Changes to a nanobody against the major tropism determinant N-terminal domain

The target, a bacterial major tropism determinant N-terminal domain-containing protein: MSEIKIRRRSRDLPITLSTATASATTIRMEDFAGGVVELGTMSTNATSLQMWGASTDTGPYRRVYKTDGSVADITLAPSTTDGRIYALPDEVFALQFLRVVSATTNSTGTVGIVTLKS

The starting nanobody, numbered sequentially along its chain: QVQLVESGGGSVQAGGSLRLSCAASGTLSGILQYGWFRQAPGKEREGVAALNFVDGKTYYADSVKGRFTVSLDNAKNTVYLQMNSLKPEDTALYYCAAVQRLRSPETGSRLQYYWGQGTQVTVSA

Predicted structure:
Amino acid sequence: MSEIKIRRRSRDLPITLSTATASATTIRMEDFAGGVVELGTMSTNATSLQMWGASTDTGPYRRVYKTDGSVADITLAPSTTDGRIYALPDEVFALQFLRVVSATTNSTGTVGIVTLKS
Amino acid sequence: QVQLVESGGGSVQAGGSLRLSCAASGTLSGILQYGWFRQAPGKEREGVAALNFVDGKTYYADSVKGRFTVSLDNAKNTVYLQMNSLKPEDTALYYCAAVQRLRSPETGSRLQYYWGQGTQVTVSA
């Protein structure tokens, strides 16, 4: 019996964190079902990443919420000496476009890589 | 593989200036950021300044804004930190750091971090 192999497509792009949704990198979500964000070193006072979604690349962007009415944020576990990888919330994979911003200014300038998988 | 070598540390009196240098060598394609960090004894390493290629901007800790300037000489692959109006609380071991995007067709991108050995800055009252 032959084994069925499914090829998962991957897409990644660099991002820079700030608190400003209008200037955040636009991430095209079409055709992807999962993903992570890797963030570099950052202040331990950083708290969370906010997920903002839109149907077009220019917006308008709206804050993503879970079905229980709470925000679909990533809680950070920051390190000043090492990077961290965080799973993207399930809720963002129904979006056409995503922007990711930090809840706090002390993470501004942190670089990361968003990786999406089909 | 990236190597980072800092120089330019030393002792100065408060109000003085120093310029740190960080010579980068090796395979430098894919570097997303050069940064300066510092660590005083008994304290957590903290970011001081960064030169970010993802958005083309520089970033500074609030404690050094207006006093420190980060820059890059592309021809020499050397990152500088100009430190003016130094204070005793700036005393620390200063590290140069780099973040490099490593790509794989099979697995996507990863971030690789590199650190220099550090150069001591001592600011006396």
């Amino acid at each position: 019996m032959s084994e069925i192999k499914i090829r998962r497509r991957s897409r990644d792009l660099p991002i820079t964190l700030s608190t400003a949704t209008a200037s955040a990198t636009t991430i095209r979500m079409e055709d992807f079902a999962g993903g992570v964000v890797e963030l570099g070193t950052m202040s331990t006072n950083a708290t969370s990443l906010q997920m903002w979604g839109a149907s077009t690349d220019t917006g308008p962007y709206r804050r993503v919420y879970k079905t229980d009415g709470s925000v679909a944020d990533i809680t950070l576990a920051p390190s000043t000496t090492d990077g961290r990888i965080y799973a993207l919330p399930d809720e963002v994979f129904a979006l056409q476009f995503l922007r990711v911003v930090s809840a706090t200014t002390n993470s501004t300038g942190t670089v990361g890589i968003v990786t999406l998988k089909s | 593989q990236v190597q980072l070598v800092e120089s330019g540390g030393g002792s100065v009196q408060a109000g003085g200036s120093l310029r740190l240098s960080c010579a980068a060598s090796g395979t430098l394609s894919g570097i997303l950021q050069y940064g300066w960090f510092r660590q005083a004894p008994g304290k957590e390493r903290e970011g001081v300044a960064a030169l970010n290629f993802v958005d083309g901007k520089t970033y500074y800790a609030d404690s050094v804004k207006g006093r420190f300037t980060v820059s890059l000489d592309n021809a020499k692959n050397t990152v500088y930190l100009q430190m003016n109006s130094l204070k005793p609380e700036d005393t620390a071991l200063y590290y140069c750091a780099a973040v490099q995007r490593l790509r794989s067709p099979e697995t996507g991108s990863r971030l690789q971090y590199y650190w220099g050995q550090g150069t001591q800055v001592t600011v006396s009252a």

All the structures and binding effects described here were predicted by computation, not measured.

1. The first mutant carried R101Y in CDR3, and computed binding went down. The arginine had formed a salt bridge with D12, on a target strand, and packed against target I113. Tyrosine lay against both residues but made no polar bond. Binder R103 took up a salt bridge with D12, while binder S109 lost its backbone hydrogen bond to that aspartate. The result suggested that position 101 needed to bond to the carboxylate as well as cover it.

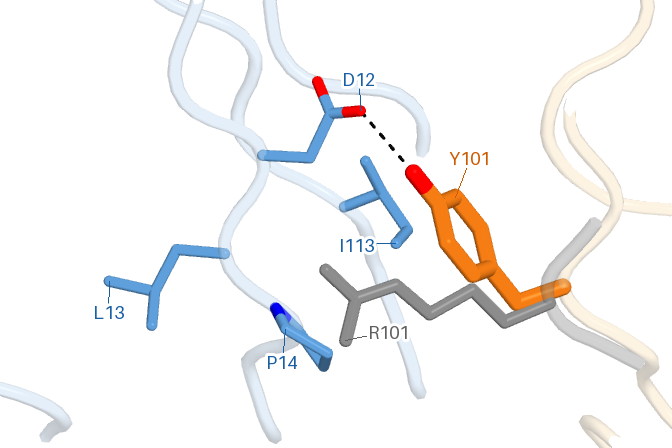
R101Y is shown near target D12 and I113, with the old side chain in gray, the new one in orange and target residues in blue. Dashes in these pictures mark polar contacts in a single prediction; some don't hold up in repeat predictions, and the text doesn't count them.

2. For Y113T, also in CDR3, the predicted effect was positive. The tyrosine had hydrogen-bonded to the backbone of target L39 and rested on target G40 and G83, whereas the small threonine only grazed target T41. Binder L111 gained packing against L39, but the contacts did not readily explain the improvement. This mutant became the best design so far.

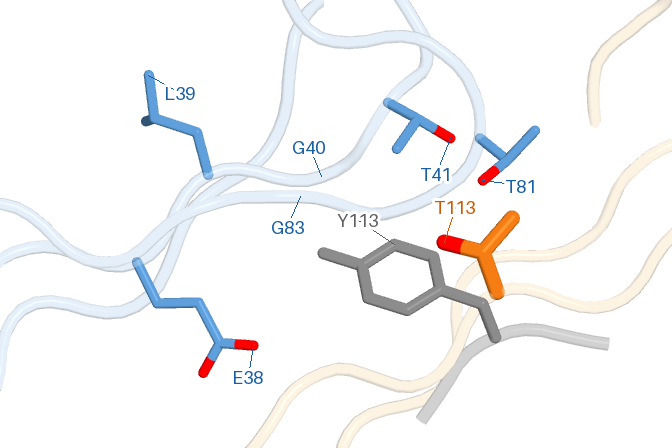
Y113T is shown with target L39, G40, T41 and G83.

3. Combining L32M, Y59D, L111F and T113N sent computed binding sharply down. In CDR1, methionine kept the leucine's contacts and also reached target I113. In CDR2, aspartate hydrogen-bonded to the backbone of target G109 but gave up the tyrosine's packing on T16, T108 and G109. In CDR3, F111 lost the leucine's backbone hydrogen bond to target E38 and its packing on L39 and G112, and N113 made only glancing contact. Lost packing was a plausible cause, though no single change could be blamed.

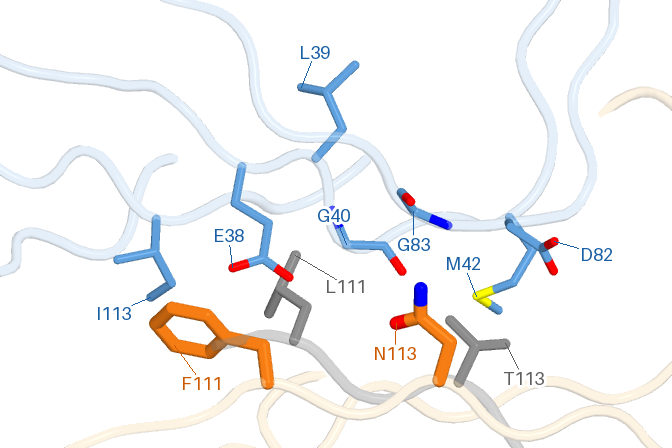
L111F and T113N are shown beside target E38, L39, G40, G83 and I113.

4. The mutant with Y34F, A97V, S109R and L111G had a strongly negative predicted effect. It could not be placed reliably on the target, so its new contacts were unknown. Binder Y34 and A97 had made no lasting contact, but S109 had hydrogen-bonded to target D12, and L111 had lain across target E38, L39, G112 and I113. Glycine has no side chain to cover that surface, which may have contributed.

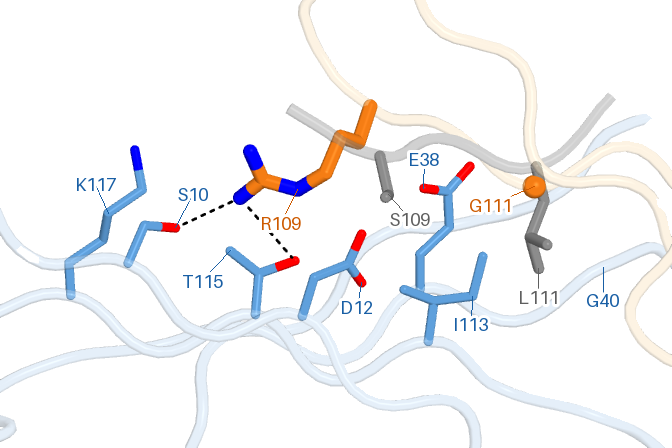
L111G and S109R are shown near target D12, E38 and I113.

5. R110Y in CDR3 left computed binding essentially unchanged. Arginine and tyrosine alike only brushed target E38 and I113, so exchanging a charge for an aromatic ring apparently mattered little here. The arginine was kept.

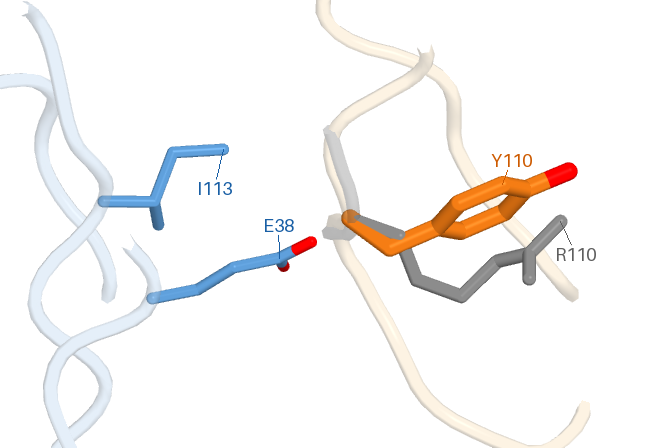
R110Y is shown with target E38 and I113.

6. With Y34W, D55S, S109N and L111G together, computed binding fell steeply, and no dependable pose emerged. The changes replaced binder D55, which had packed on target T16 from CDR2, and again removed the serine bonded to target D12 and the leucine side chain at 111. Tryptophan also added bulk at a CDR1 position with no lasting target contact. L111G was shared with the fourth mutant, but so were substitutions at 34 and 109, leaving the cause open.

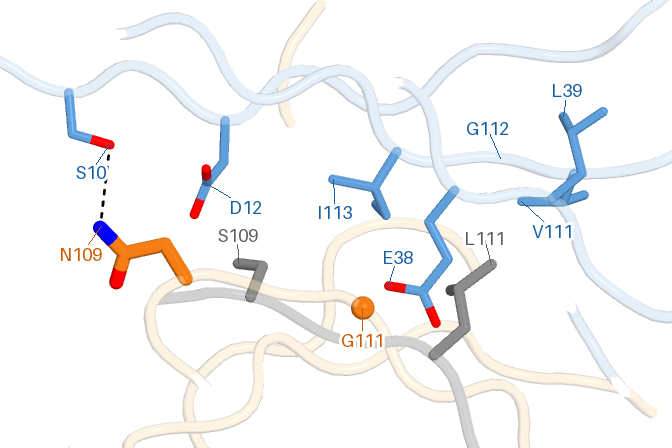
L111G and S109N are shown among target D12, E38, L39 and I113.

7. Computed binding went up with Q33R in CDR1. The glutamine had hydrogen-bonded to the backbone of target G109 and packed on V111. Arginine kept the V111 contact, lay against G109, and hydrogen-bonded to the backbones of target T41 and T108 and to the T41 side chain. Its length and branched guanidinium group probably suited it to spanning these two target loops. Q33R joined Y113T in the best design so far.

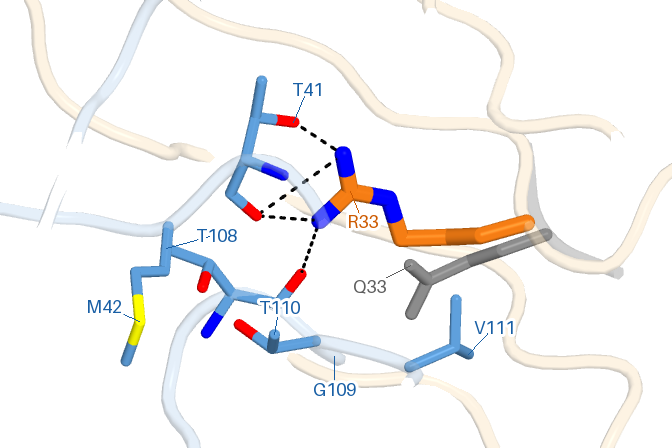
Q33R is shown with target T41, T108, G109 and V111.

8. R33K, V54G, Y59R and G108L together had a large negative predicted effect, leaving the binding position uncertain. Lysine kept the charge at 33 but lacked arginine's spread of hydrogen-bond donors. In CDR2, glycine removed a valine that had packed on target P14, I15, T16 and V111, and arginine replaced a tyrosine resting on target N106 and G109. Leucine added bulk where binder G108 had skimmed target D12. Any of these could have mattered.

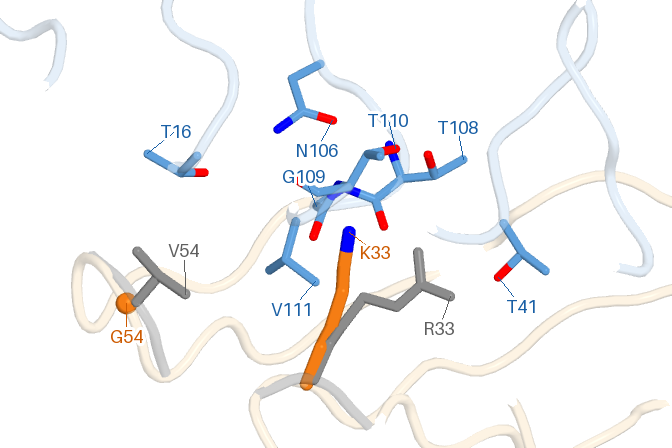
R33K and V54G are shown near target T16, T41, G109 and V111, with the mutant laid onto the earlier design's pose.

9. The predicted effect of L102I in CDR3 was neutral. Neither isomer made sustained contact with the target, consistent with a position outside the interface. The leucine stayed in the best design so far.

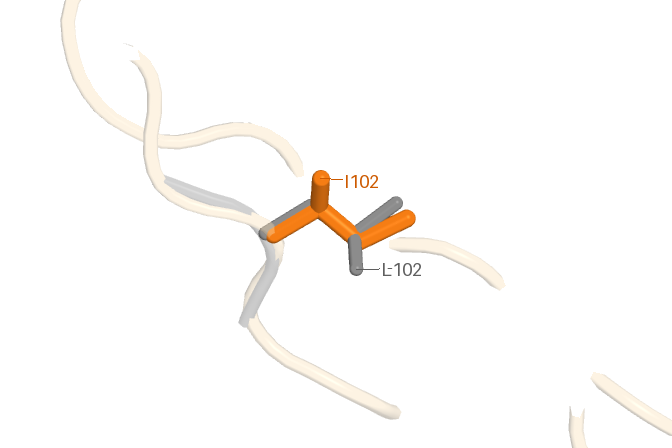
L102I is shown with no target residue close enough to be drawn.

10. A mutant bearing R33S, R103Q, G108N and L111M lowered computed binding. The short serine lost the arginine's hydrogen bonds to target T41 and T108 and only grazed V111. In CDR3, position 103 remained out of contact, while N108 gained a hydrogen bond to target S10. M111 packed more widely than leucine, adding target G40 and G112, but lost the backbone hydrogen bond to E38. The losses at 33 were a likely contributor, although they were not isolated.

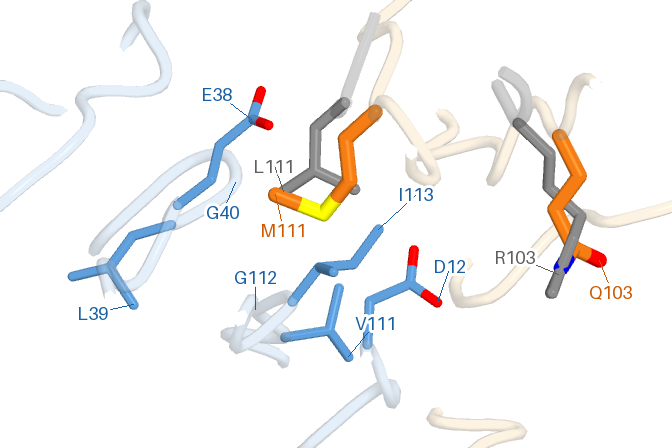
L111M and R103Q are shown with target D12, E38, L39, G40 and I113.

11. V54I in CDR2 made no appreciable difference to computed binding. Isoleucine packed on the same target residues as valine: P14, I15, T16 and V111. This largely nonpolar patch seemed to accept an extra carbon without rewarding it, and valine was retained.

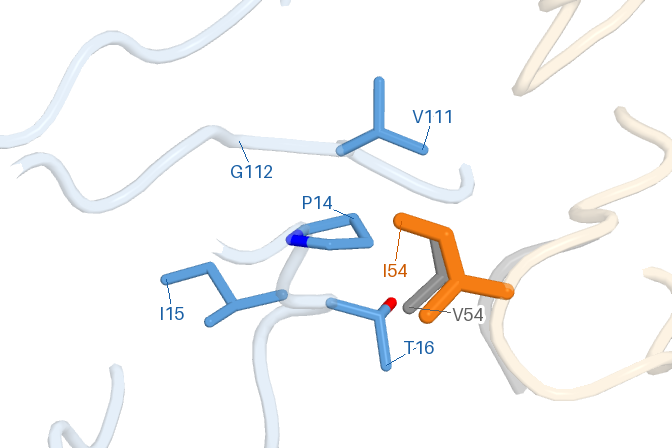
V54I is shown against target P14, I15, T16 and V111.

12. L111N in CDR3 had a strongly negative predicted effect, and the model no longer settled on a trustworthy pose. The leucine had packed on target E38, L39 and I113 while its backbone hydrogen-bonded to E38. Asparagine is similar in size but polar, so the site probably required a hydrophobic side chain. That reading also fitted the two glycine mutants, although those containing phenylalanine or methionine suggested that hydrophobicity was no guarantee.

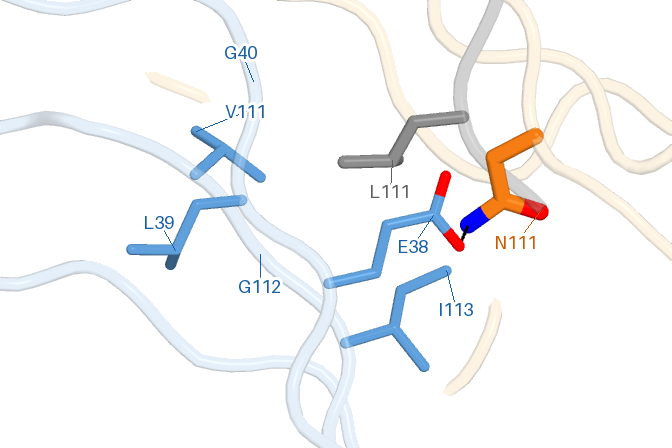
L111N is shown near target E38, L39, G112 and I113.

13. Four CDR3 changes, V99E, R101Y, L102I and T113Y, raised computed binding. Glutamate traded the valine's packing on target V111 for hydrogen bonds to the backbone and side chain of T41. Y101 replaced the salt bridge to target D12 with a hydrogen bond, which it had lacked in the first mutant, and packed on D12 and I113. I102 stayed clear of the target. The restored Y113 lay on target G40 and G83 and now hydrogen-bonded to E38, as did binder S109.

Tyrosine at 101 and at 113 had each fared worse in earlier single comparisons, so their value appeared to depend on their surroundings. The gain could not be assigned to one change, and all four were carried into the best design so far.

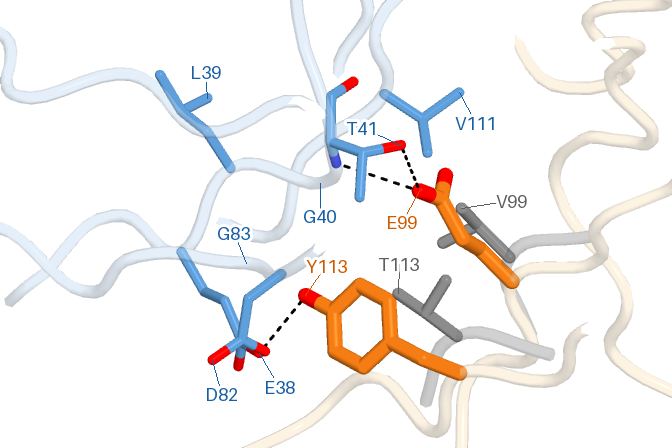
T113Y and V99E are shown with target E38, G40, T41, G83 and V111.

14. R33M drove computed binding far down. Methionine, long but unable to donate hydrogen bonds, lost the links to target T41 and T108 and packed on M42 and T110 instead. The nanobody shifted, and its framework residues F37 and R45 lost contacts with target T41, T80 and T81. This single change supported the idea that the arginine's polar tip anchored the pose.

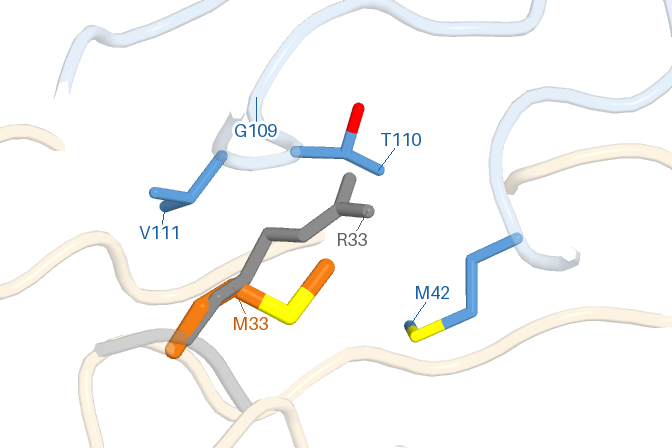
R33M is shown near target M42, G109, T110 and V111, with the old binder laid onto the new pose.

15. For Y101H, the predicted effect was negative. The smaller ring still packed on target I113 but neither touched nor hydrogen-bonded to D12, and binder S109 lost its bond to target E38. As in the first mutant, a salt bridge from binder R103 to D12 apparently did not make up for the missing bond from 101. Tyrosine was kept.

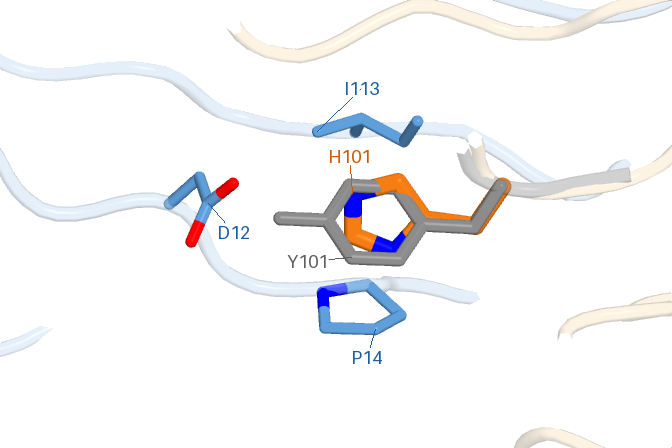
Y101H is shown with target D12, P14 and I113.

The best design overall was the thirteenth mutant, which differed from the start by Q33R, V99E, R101Y and L102I. Its computed binding was far higher than the starting nanobody's, and its interface was predicted with confidence.

The final sequence: QVQLVESGGGSVQAGGSLRLSCAASGTLSGILRYGWFRQAPGKEREGVAALNFVDGKTYYADSVKGRFTVSLDNAKNTVYLQMNSLKPEDTALYYCAAEQYIRSPETGSRLQYYWGQGTQVTVSA

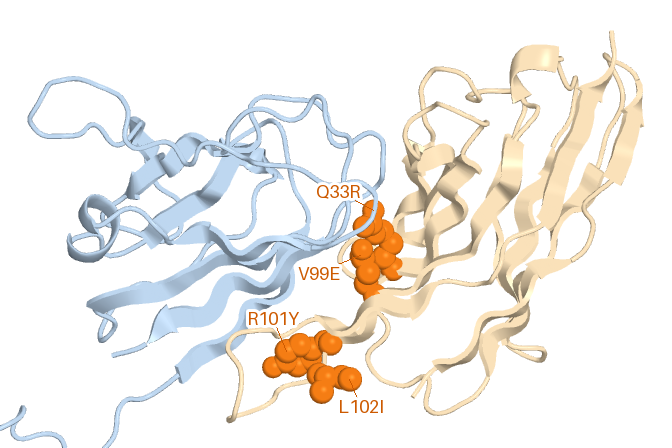
The whole final complex is shown with the target in pale blue, the binder in pale orange and the side chains that differ from the start as orange spheres.

The predictions favored a binder that joined hydrophobic packing on the target's strands with hydrogen bonds to its loops and acidic residues. The clearest preferences were for arginine at binder position 33, bridging target T41 and T108, and leucine at 111, lying on target E38 and I113. Position 101 did best when it bonded directly to target D12, as arginine or, with suitable neighbors, tyrosine. Valine or isoleucine at 54 covered the patch around target P14 and V111, with Y59 resting on the nearby loop. E99 at target T41 and Y113 at target E38 were supported only as part of a combination, while 102 and 110 tolerated the swaps tried. The changes to avoid were those that removed the hydrogen-bonding reach at 33, made 111 polar or very small, or left 101 without a polar bond to D12.